Nineteen questions about a nanobody and a phage regulatory protein

The target is an AlpA family phage regulatory protein from bacteria, and the binder is a nanobody, with residues counted straight along each chain as shown.

Target sequence: MSDSTVILRVGDMVKKLKIARSTLYDWLNRDSPRYNAGFPRPFRLSGKSIGWDESEVNDWLIQRKKTDVKITHPVFV

Starting nanobody, the first reference: QVQLQESGGGLVQAGGSLRLSCAVSGSISIILSLDWYRQAPGKQRELVASLWFFFPTDYADSVKGRFTITRDNAKNTVYLQMNSLKPEDTAVYYCHAADIEADDDDDDYRYWGQGTQVTVSS

Co-folded model of the target and the binder:
């Protein structure tokens, strides 16, 4: 068990990832053309409250950095 | 804005069956769960069944094997099939929806129908 588990709520995810709520919802929605199957799934906290484990979100961010185009290559618009 | 309207309640003899319906309308971003609750006279409202977007379907222990929650996406309707009914199932049954933004501690992003009475006679 880690020394502290940091739970992110929907609002925390938006702030951490710096995305619109609509983008977050699209990444989670299997019916969306922007669905992101690799995006971390939430878990139940209690009742109707859900959250994400911050360490899982951080791991996902690390994997996205590994797949991004390196800055040393030109980015064409 | 989500609106929920229940139907299908009534009087039924013990051992009988009943199917409740809940028409879901309005604008919804992401429904986290669609649920049935019930409240018997003099008791607190209790969760009966939850149909989750991300998680397996949940049932109260008292109804497992007897009740089934389902959804017809084409009709935007949630059903509760209630079999092997007992007098202790007598209650007002409420349809409920929780948005992904819902929280246990406040009523924002949670939506309730008006309820439908189910009465099970012995």
């Amino acid at each position: 068990m880690s020394d502290s588990t940091v739970i992110l709520r929907v609002g925390d995810m938006v702030k951490k990832l710096k995305i619109a709520r609509s983008t977050l919802y699209d990444w989670l929605n299997r019916d969306s053309p922007r669905y992101n199957a690799g995006f971390p799934r939430p878990f139940r906290l209690s009742g109707k409250s859900i959250g994400w484990d911050e360490s899982e979100v951080n791991d996902w961010l690390i994997q996205r950095k590994k797949t991004d185009v390196k800055i040393t290559h030109p980015v064409f618009v | 804005q989500v609106q929920l309207q229940e139907s299908g309640g009534g009087l039924v003899q013990a051992g009988g069956s009943l199917r409740l319906s809940c028409a879901v309308s309005g604008s919804i971003s992401i429904i986290l769960s669609l649920d049935w609750y019930r409240q018997a006279p003099g008791k607190q409202r209790e969760l009966v069944a939850s149909l989750w977007f991300f998680f397996p379907t949940d049932y109260a222990d008292s109804v497992k094997g007897r009740f089934t929650i389902t959804r017809d996406n084409a009709k935007n309707t949630v059903y509760l099939q209630m079999n092997s009914l007992k007098p202790e199932d007598t209650a007002v049954y409420y349809c409920h929806a929780a948005d992904i933004e819902a929280d246990d501690d406040d009523d924002d992003y949670r939506y309730w129908g008006q309820g439908t009475q189910v009465t099970v006679s012995s």

Every structure and every binding outcome discussed here is a computer prediction, not a laboratory measurement.

Problem: I'd be very thankful if you could tell me whether the variant with isoleucine 30 to glycine in CDR1 and phenylalanine 53 to arginine in CDR2 gains or loses affinity relative to the reference.

Solution: It gains affinity, by the prediction, and both swaps are carried into the new reference. The old Ile30 rests against the target's Tyr25 and Asn29, while Gly30 only grazes Arg21 and Tyr25. At position 53, phenylalanine touches the target's Asn29; arginine instead forms a salt bridge with the target's Asp31 and a hydrogen bond to Tyr25. Pairing a positive side chain with an acid probably helps, but the two swaps come together, so neither can be given the credit alone.

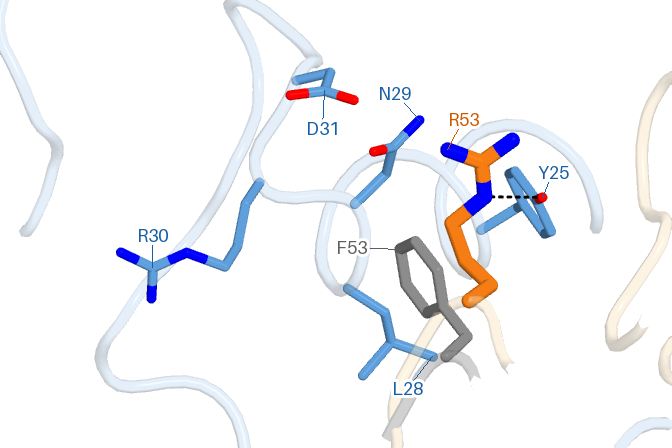
The swap phenylalanine 53 to arginine, with the old side chain in gray, the new one in orange, and the target's Tyr25, Leu28, Asn29, Arg30 and Asp31 in blue. In every panel, a dashed line is a polar contact in that particular model; a bond that most other predictions lack is treated as absent in the text.

Problem: Describe the change in predicted affinity resulting from leucine 32 to asparagine, in CDR1.

Solution: Predicted affinity falls, and the reference stays as it was. Leu32 lies against the target's Ile50, and Asn32 still touches that same residue. The contact survives, then, but its character changes: a greasy side chain facing a greasy side chain becomes a polar amide facing one. That mismatch in polarity is the likely reason for the loss.

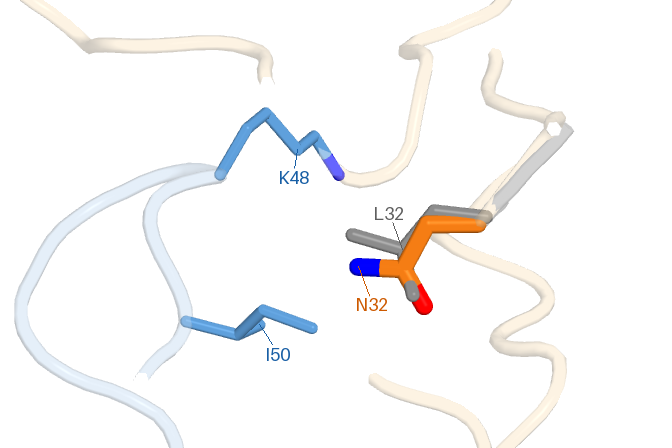
The swap leucine 32 to asparagine, drawn with the target's Lys48 and Ile50.

Problem: Is binding to the target worse or better with aspartate 104 to histidine, in CDR3?

Solution: Much worse, according to the model, so the reference keeps its aspartate. Asp104 is busy: its side chain hydrogen-bonds to the target's Ser46 and to the backbone of Lys48, and its own backbone hydrogen-bonds to Ser49. His104 has none of these bonds and only brushes Ser46, Gly47 and Ser49. Elsewhere, the binder's Asp99 gives up a salt bridge with the target's Arg21. Losing the small acid's hydrogen bonds probably accounts for much of the drop.

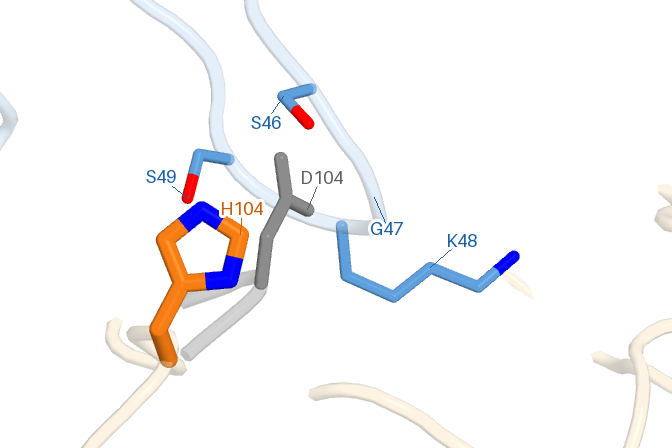
The swap aspartate 104 to histidine, drawn with the target's Ser46, Gly47, Lys48 and Ser49.

Problem: Rate glutamate 101 to aspartate, in CDR3, as positive, negative, or null for affinity.

Solution: Negative, most likely, and the swap is dropped. This is a gentle change, acid for acid, and Asp101 does keep the salt bridge with the target's Arg21. It even picks up a hydrogen bond to Tyr25. What it gives up is contact with the target's Val10, and the neighboring Asp99 loses its own salt bridge with Arg21. Aspartate is shorter than glutamate, so reduced reach is a reasonable inference: the right charge may not be enough if the side chain is too short.

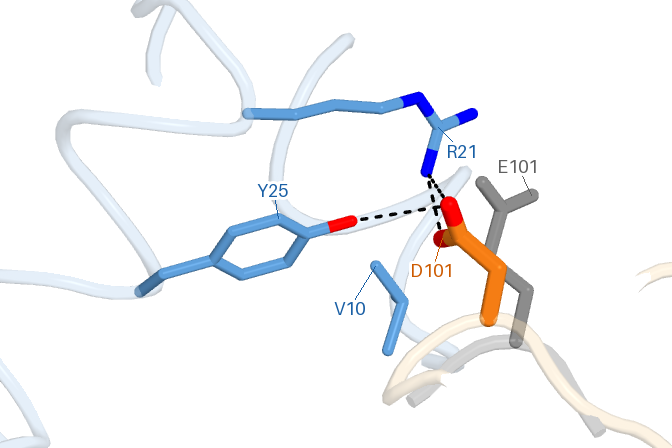
The swap glutamate 101 to aspartate, drawn with the target's Val10, Arg21 and Tyr25.

Problem: What is the expected affinity change for the variant with glycine 30 to serine in CDR1 and aspartate 104 to serine in CDR3?

Solution: A decrease, so Gly30 and Asp104 both remain. Ser30 settles against the target's Tyr25, a little more contact than glycine makes. Ser104 keeps only the backbone hydrogen bond to the target's Ser49; the side-chain bonds to Ser46 and to the backbone of Lys48 are gone. Serine is polar but lacks aspartate's charge, and the lost bonds at 104 are the likelier source of trouble. Still, the swaps are tried as a pair, and this variant cannot separate them.

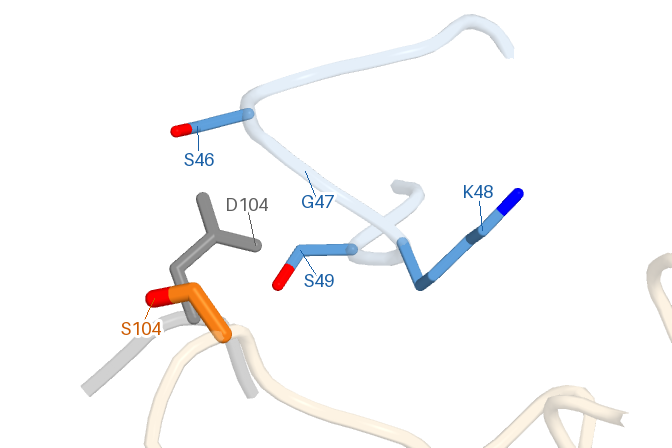
The swap aspartate 104 to serine, drawn with the target's Ser46, Gly47, Lys48 and Ser49.

Problem: What's aspartate 35 to asparagine, in CDR1, likely to do to binding?

Solution: Likely diminish it, and the reference is unchanged. Asp35 forms a salt bridge with the target's Lys48. Asn35 is nearly the same size and still lies against that lysine, but it carries no charge, so the salt bridge disappears. The binder's Ser33 also loses its hydrogen bond to Lys48. Since size barely changes here, the missing negative charge is the natural suspect.

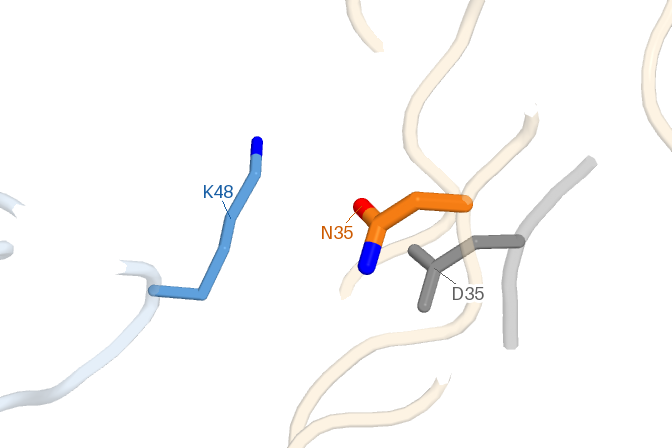
The swap aspartate 35 to asparagine, drawn with the target's Lys48.

Problem: I'd be very thankful if you could tell me whether the phenylalanine 55 to leucine variant, changed in CDR2, loses or gains affinity relative to the reference.

Solution: It loses affinity, and the predicted loss is large, so Phe55 stays. The phenylalanine is in firm contact with the target's Pro42, Phe43, Arg44 and Ile50. Leucine is also hydrophobic, yet it only skims Pro42, Arg44 and Ile50 and no longer meets Phe43. New contacts to the target's Asn29 from Arg53 and Phe54 do not make up for this. Leucine is smaller and has no aromatic ring, which probably leaves this patch poorly covered.

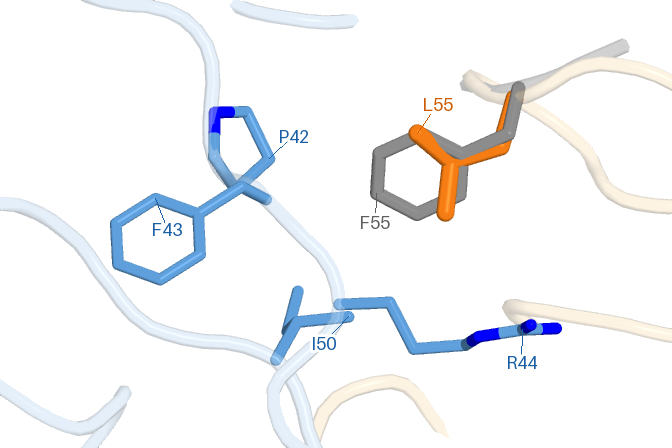
The swap phenylalanine 55 to leucine, drawn with the target's Pro42, Phe43, Arg44 and Ile50.

Problem: Describe the change in predicted affinity resulting from serine 50 to glycine in CDR2 together with alanine 102 to leucine in CDR3.

Solution: Predicted affinity falls steeply, and neither swap is kept. Ser50 hydrogen-bonds to the target's Lys48; glycine has no side chain to do so. Ala102 offers a backbone hydrogen bond to the target's Arg9, which Leu102 loses while coming to rest on Lys48. Next door, the binder's Asp103 drops its salt bridge with Arg9. The lost polar contacts may all contribute, but the pair does not tell us which swap does more harm.

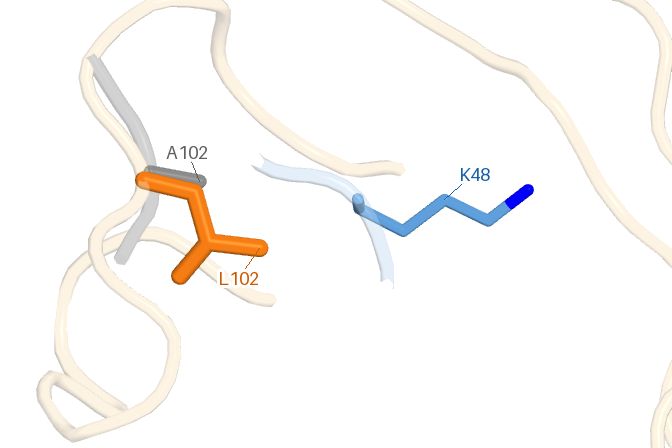
The swap alanine 102 to leucine, drawn with the target's Lys48.

Problem: Is binding to the target worse or better with three swaps at once: leucine 32 to isoleucine and aspartate 35 to tyrosine in CDR1, and aspartate 58 to asparagine in CDR2?

Solution: Worse, by a wide margin in the prediction, and the reference stands. In the reference, Leu32 touches the target's Ile50, Asp35 pairs with Lys48, and Asp58 pairs with Arg44. For the variant, the model does not settle on a trustworthy placement, so there are no new contacts to read. Two of the three swaps remove an acid that faces a positive target residue, and that may well matter. How the blame divides remains open.

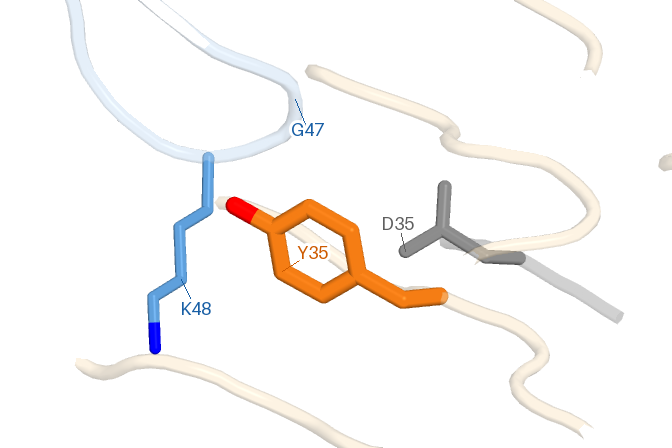
The swap aspartate 35 to tyrosine, drawn with the target's Gly47 and Lys48.

Problem: Rate the combination of tryptophan 52 to arginine in CDR2 and arginine 110 to leucine in CDR3 as positive, negative, or null for affinity.

Solution: Strongly negative, most likely, so both original residues remain. Trp52 lies across the target's Arg44 and Lys48, while Arg110 sits only at the fringe of Lys48. Again the predicted arrangement of the variant is too uncertain to interpret contact by contact. One plausible reason is charge: an arginine at 52 would face two target residues that are already positive. The swap at 110 is not tested separately, so its share is unknown.

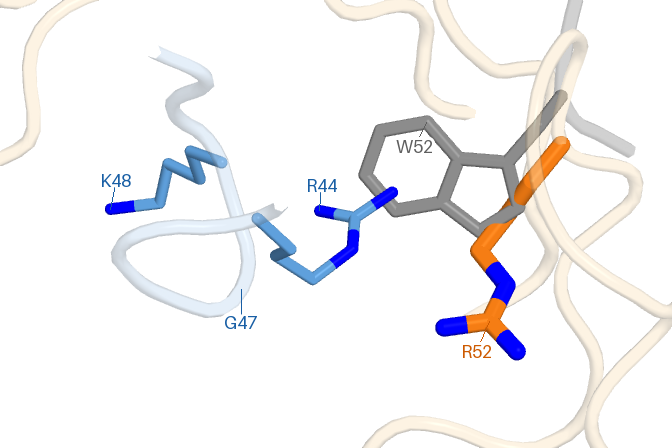
The swap tryptophan 52 to arginine, drawn with the target's Arg44, Gly47 and Lys48.

Problem: What is the expected affinity change for the serine 29 to alanine variant, in CDR1?

Solution: A decrease, and Ser29 is retained. This one is instructive because Ser29 has no steady contact with the target in the reference, and Ala29 merely grazes Tyr25 and Asn29. The differences appear nearby: the binder's Ile31 and Arg53 lose hydrogen bonds to the target's Tyr25, and Phe54 moves its contact from Tyr25 to Pro42. Whether those shifts cause the drop is unclear; the contacts at position 29 itself do not explain it.

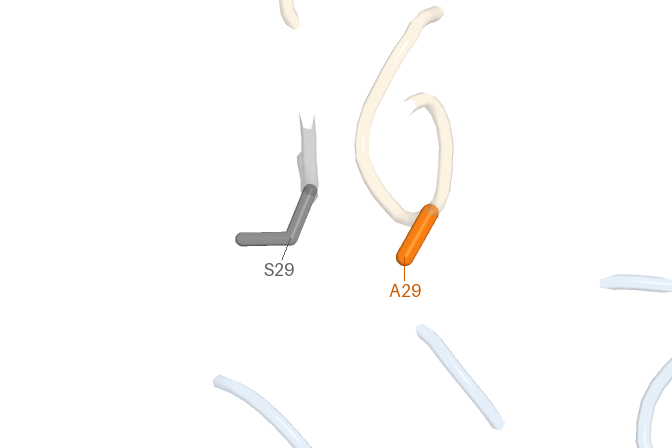
The swap serine 29 to alanine, with no target residue close enough to be drawn.

Problem: What's the pairing of serine 33 to glutamate in CDR1 with phenylalanine 55 to aspartate in CDR2 likely to do to binding?

Solution: Likely diminish it greatly, and the reference is untouched. Ser33 starts with a hydrogen bond to the target's Lys48, and Phe55 covers Pro42, Phe43, Arg44 and Ile50. The variant has no reliable predicted placement, so what replaces those contacts is unknown. A charged aspartate is a poor substitute for a ring among largely hydrophobic neighbors, which is a fair guess at part of the damage. The effect of glutamate 33 cannot be isolated.

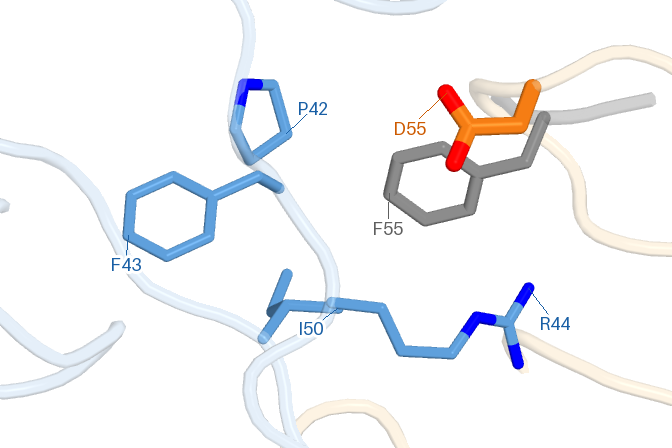
The swap phenylalanine 55 to aspartate, drawn with the target's Pro42, Phe43, Arg44 and Ile50.

Problem: I'd be very thankful if you could tell me whether the isoleucine 100 to methionine variant, changed in CDR3, loses or gains affinity relative to the reference.

Solution: It gains affinity, by the prediction, and Met100 joins the reference. Ile100 touches the target's Val10, Tyr25 and Ile50; Met100 keeps the last two and lets Val10 go. Around it, the binder's Phe54 now meets Pro42 and Arg110 rests on Lys48, while Ile31 and Arg53 lose their hydrogen bonds to Tyr25. Methionine is still hydrophobic, so it suits the site, but the contacts do not clearly show why it should beat isoleucine. They also warn us that those bonds to Tyr25 are not essential.

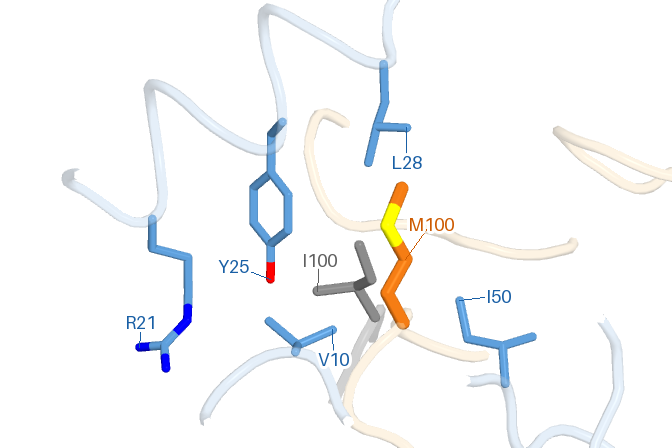
The swap isoleucine 100 to methionine, drawn with the target's Val10, Arg21, Tyr25, Leu28 and Ile50.

Problem: Describe the change in predicted affinity resulting from serine 29 to threonine and aspartate 35 to tryptophan, both in CDR1.

Solution: Predicted affinity falls far, and both swaps are left behind. Ser29 barely reaches the target's Tyr25, but Asp35 holds the salt bridge with Lys48. The model gives no dependable placement for the variant, so its contacts cannot be compared. Tryptophan is bulky and uncharged and cannot form that salt bridge, which makes position 35 the stronger suspect, though threonine 29 is not cleared.

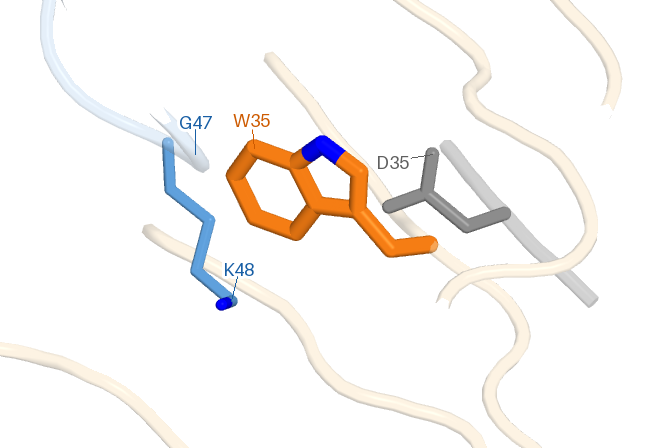
The swap aspartate 35 to tryptophan, drawn with the target's Gly47 and Lys48.

Problem: Is binding to the target worse or better with glycine 30 to arginine and leucine 32 to asparagine in CDR1, plus glutamate 101 to aspartate in CDR3?

Solution: Much worse, in the prediction, and the reference does not move. Arg30 touches the target's Tyr25 but comes near Arg21, positive beside positive. Asn32 hydrogen-bonds to the backbone of the target's Lys48 and still meets Ile50. Asp101 keeps its salt bridge with Arg21 and its contact with Val10. The swaps at 32 and 101 each lower predicted affinity when made alone, so a poor result is unsurprising; the like charges at 30 may add to it.

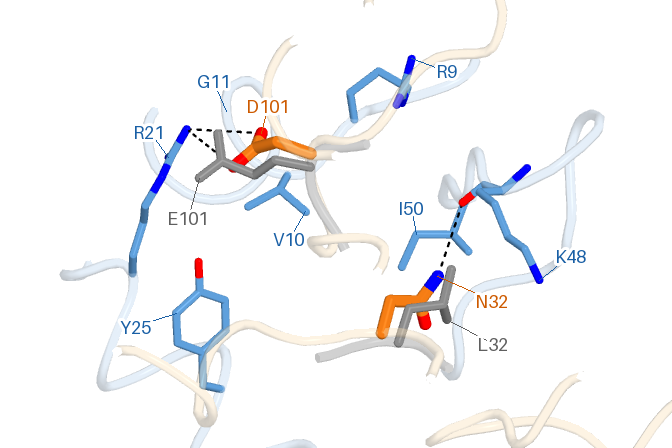
The swaps glutamate 101 to aspartate and leucine 32 to asparagine, drawn with the target's Arg9, Val10, Gly11, Arg21, Tyr25, Lys48 and Ile50.

Problem: Rate aspartate 104 to leucine, in CDR3, as positive, negative, or null for affinity.

Solution: Negative, most likely, and Asp104 holds its place. In the current reference its side chain hydrogen-bonds to the target's Ser46 and Ser49 and to the backbone of Lys48, with a further bond from its own backbone to Ser49. Leu104 keeps only a contact with Ser46. A hydrophobic side chain cannot replace those hydrogen bonds, and that is probably the cost here.

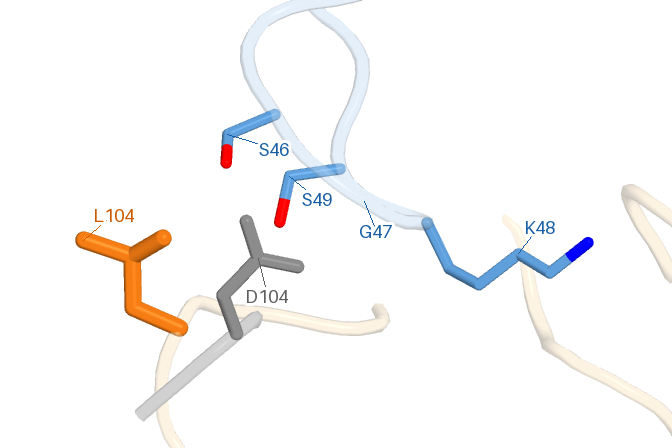
The swap aspartate 104 to leucine, drawn with the target's Ser46, Gly47, Lys48 and Ser49.

Problem: What is the expected affinity change for the variant with aspartate 58 to glutamate in CDR2, and alanine 102 to serine and aspartate 103 to arginine in CDR3?

Solution: An increase, and all three swaps enter the reference. Glu58 preserves the salt bridge with the target's Arg44. Ser102 keeps the backbone hydrogen bond to Arg9, adds one to Ser49, and uses its side chain to hydrogen-bond to the backbone of Lys48. Arg103 sits near Arg9, an unfavorable meeting of like charges on its face. In the framework, the binder's Asn73 gains a hydrogen bond to Asp31. The new bonds at 102 are a plausible source of the gain, but the three swaps are not separated.

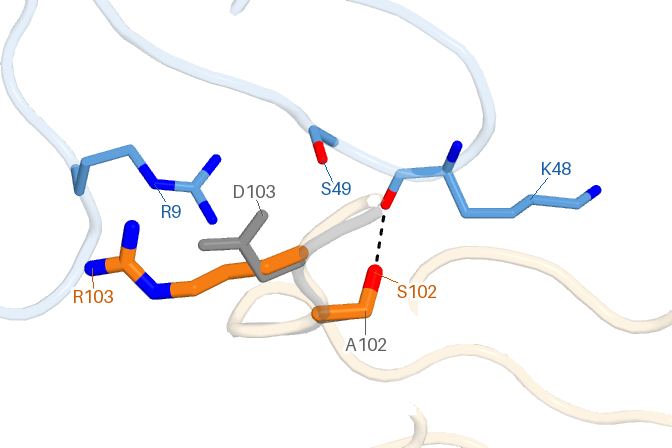
The swaps alanine 102 to serine and aspartate 103 to arginine, drawn with the target's Arg9, Lys48 and Ser49.

Problem: What's the combination of glycine 30 to leucine in CDR1, phenylalanine 55 to tyrosine in CDR2 and arginine 103 to proline in CDR3 likely to do to binding?

Solution: Likely diminish it greatly, so none of the three is kept. Leu30 gains contact with the target's Tyr25. Tyr55 stays on Phe43, Arg44 and Ile50 and adds hydrogen bonds to the backbone of Pro42 and Phe43. Pro103 removes the like charge near Arg9. All of that looks harmless locally, yet the binder's Ser102 loses its backbone bond to Arg9 and its side-chain bond to the backbone of Lys48, and Asn73 loses Asp31. Those losses may contribute, but no single swap can be blamed.

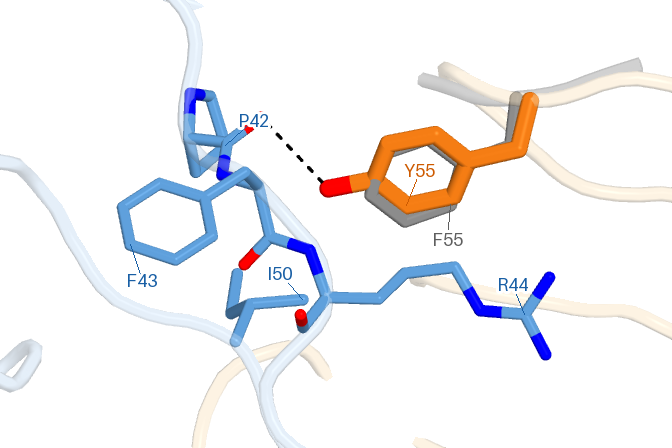
The swap phenylalanine 55 to tyrosine, drawn with the target's Pro42, Phe43, Arg44 and Ile50.

Problem: I'd be very thankful if you could tell me whether the methionine 100 to isoleucine variant, changed in CDR3, gains or loses affinity relative to the reference.

Solution: It loses affinity, and by a large predicted amount, so Met100 stays. Ile100 keeps the target's Tyr25 and Ile50 and recovers Val10, so it touches more of the target than methionine does. The one listed loss is a hydrogen bond from the binder's Asp104 to Ser49. That may matter, but the contacts do not fully explain so large a drop. The direction does agree with the earlier swap at this position, where methionine is also preferred.

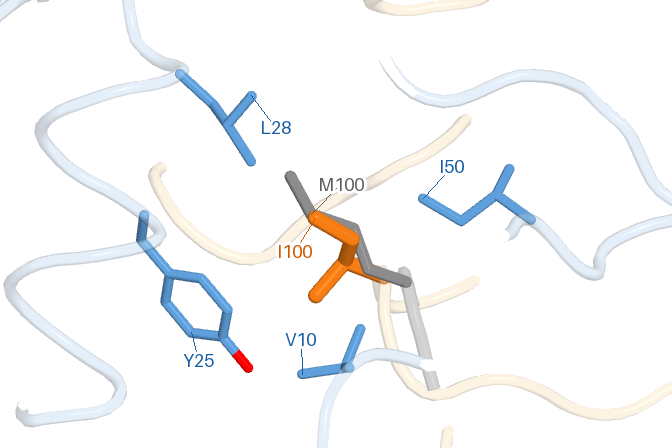
The swap methionine 100 to isoleucine, drawn with the target's Val10, Tyr25, Leu28 and Ile50.

The best design is therefore the reference left by the variant with Glu58, Ser102 and Arg103. It differs from the start at six positions, Gly30, Arg53, Glu58, Met100, Ser102 and Arg103, and its predicted affinity is far better than the start's.

Final nanobody: QVQLQESGGGLVQAGGSLRLSCAVSGSISGILSLDWYRQAPGKQRELVASLWRFFPTEYADSVKGRFTITRDNAKNTVYLQMNSLKPEDTAVYYCHAADMESRDDDDDYRYWGQGTQVTVSS

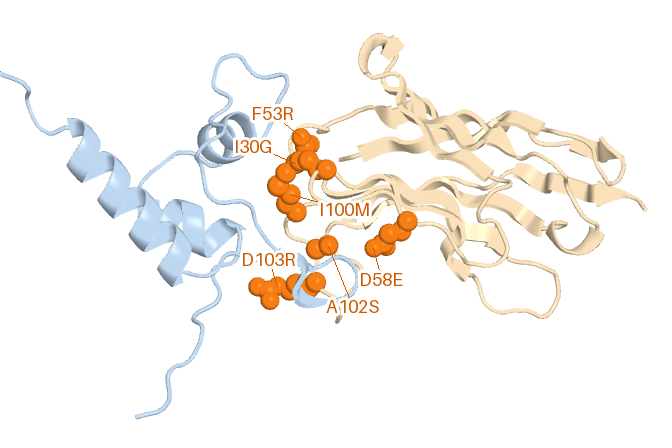
The whole final complex, with the target in pale blue, the binder in pale orange, and the side chains that differ from the start as orange spheres.

What, then, does this target want from a binder? The predictions favor acids placed against its positive residues. Asp35 facing Lys48 is the clearest case, since even the close mimic asparagine does worse. Glu101 facing Arg21 does better than the shorter aspartate. An acid at 58 facing Arg44 also looks useful, although its swaps are always tested in company.

The predictions also favor a ring at position 55, over Pro42, Phe43, Arg44 and Ile50. Leucine alone is much worse there; tyrosine keeps the contacts but is tried only in a losing combination. Near Ile50, leucine at 32 is preferred to asparagine, and methionine at 100 to isoleucine, tested in both directions. Trp52, across Arg44 and Lys48, seems worth keeping, with less certainty.

Position 104 calls for aspartate, whose hydrogen bonds reach Ser46, Ser49 and the backbone of Lys48. Histidine and leucine each do worse alone, and serine does worse alongside another swap. Small polar residues at 50 and 102 fit the same strip of the target, but that advice rests on grouped swaps, as does the case for glycine at 30 and arginine at 53 and 103.

What the predictions advise against is removing the acids that face Lys48 and Arg21, shrinking the ring at 55, or losing the hydrogen bonds at 104. Adding positive charge near the target's arginines and lysine looks risky too, though Arg103 sits near Arg9 in the best design, so that is a caution and not a rule. Finally, a contact tally is a weak guide: Ser29 hardly touches the target, yet replacing it with alanine still lowers predicted affinity.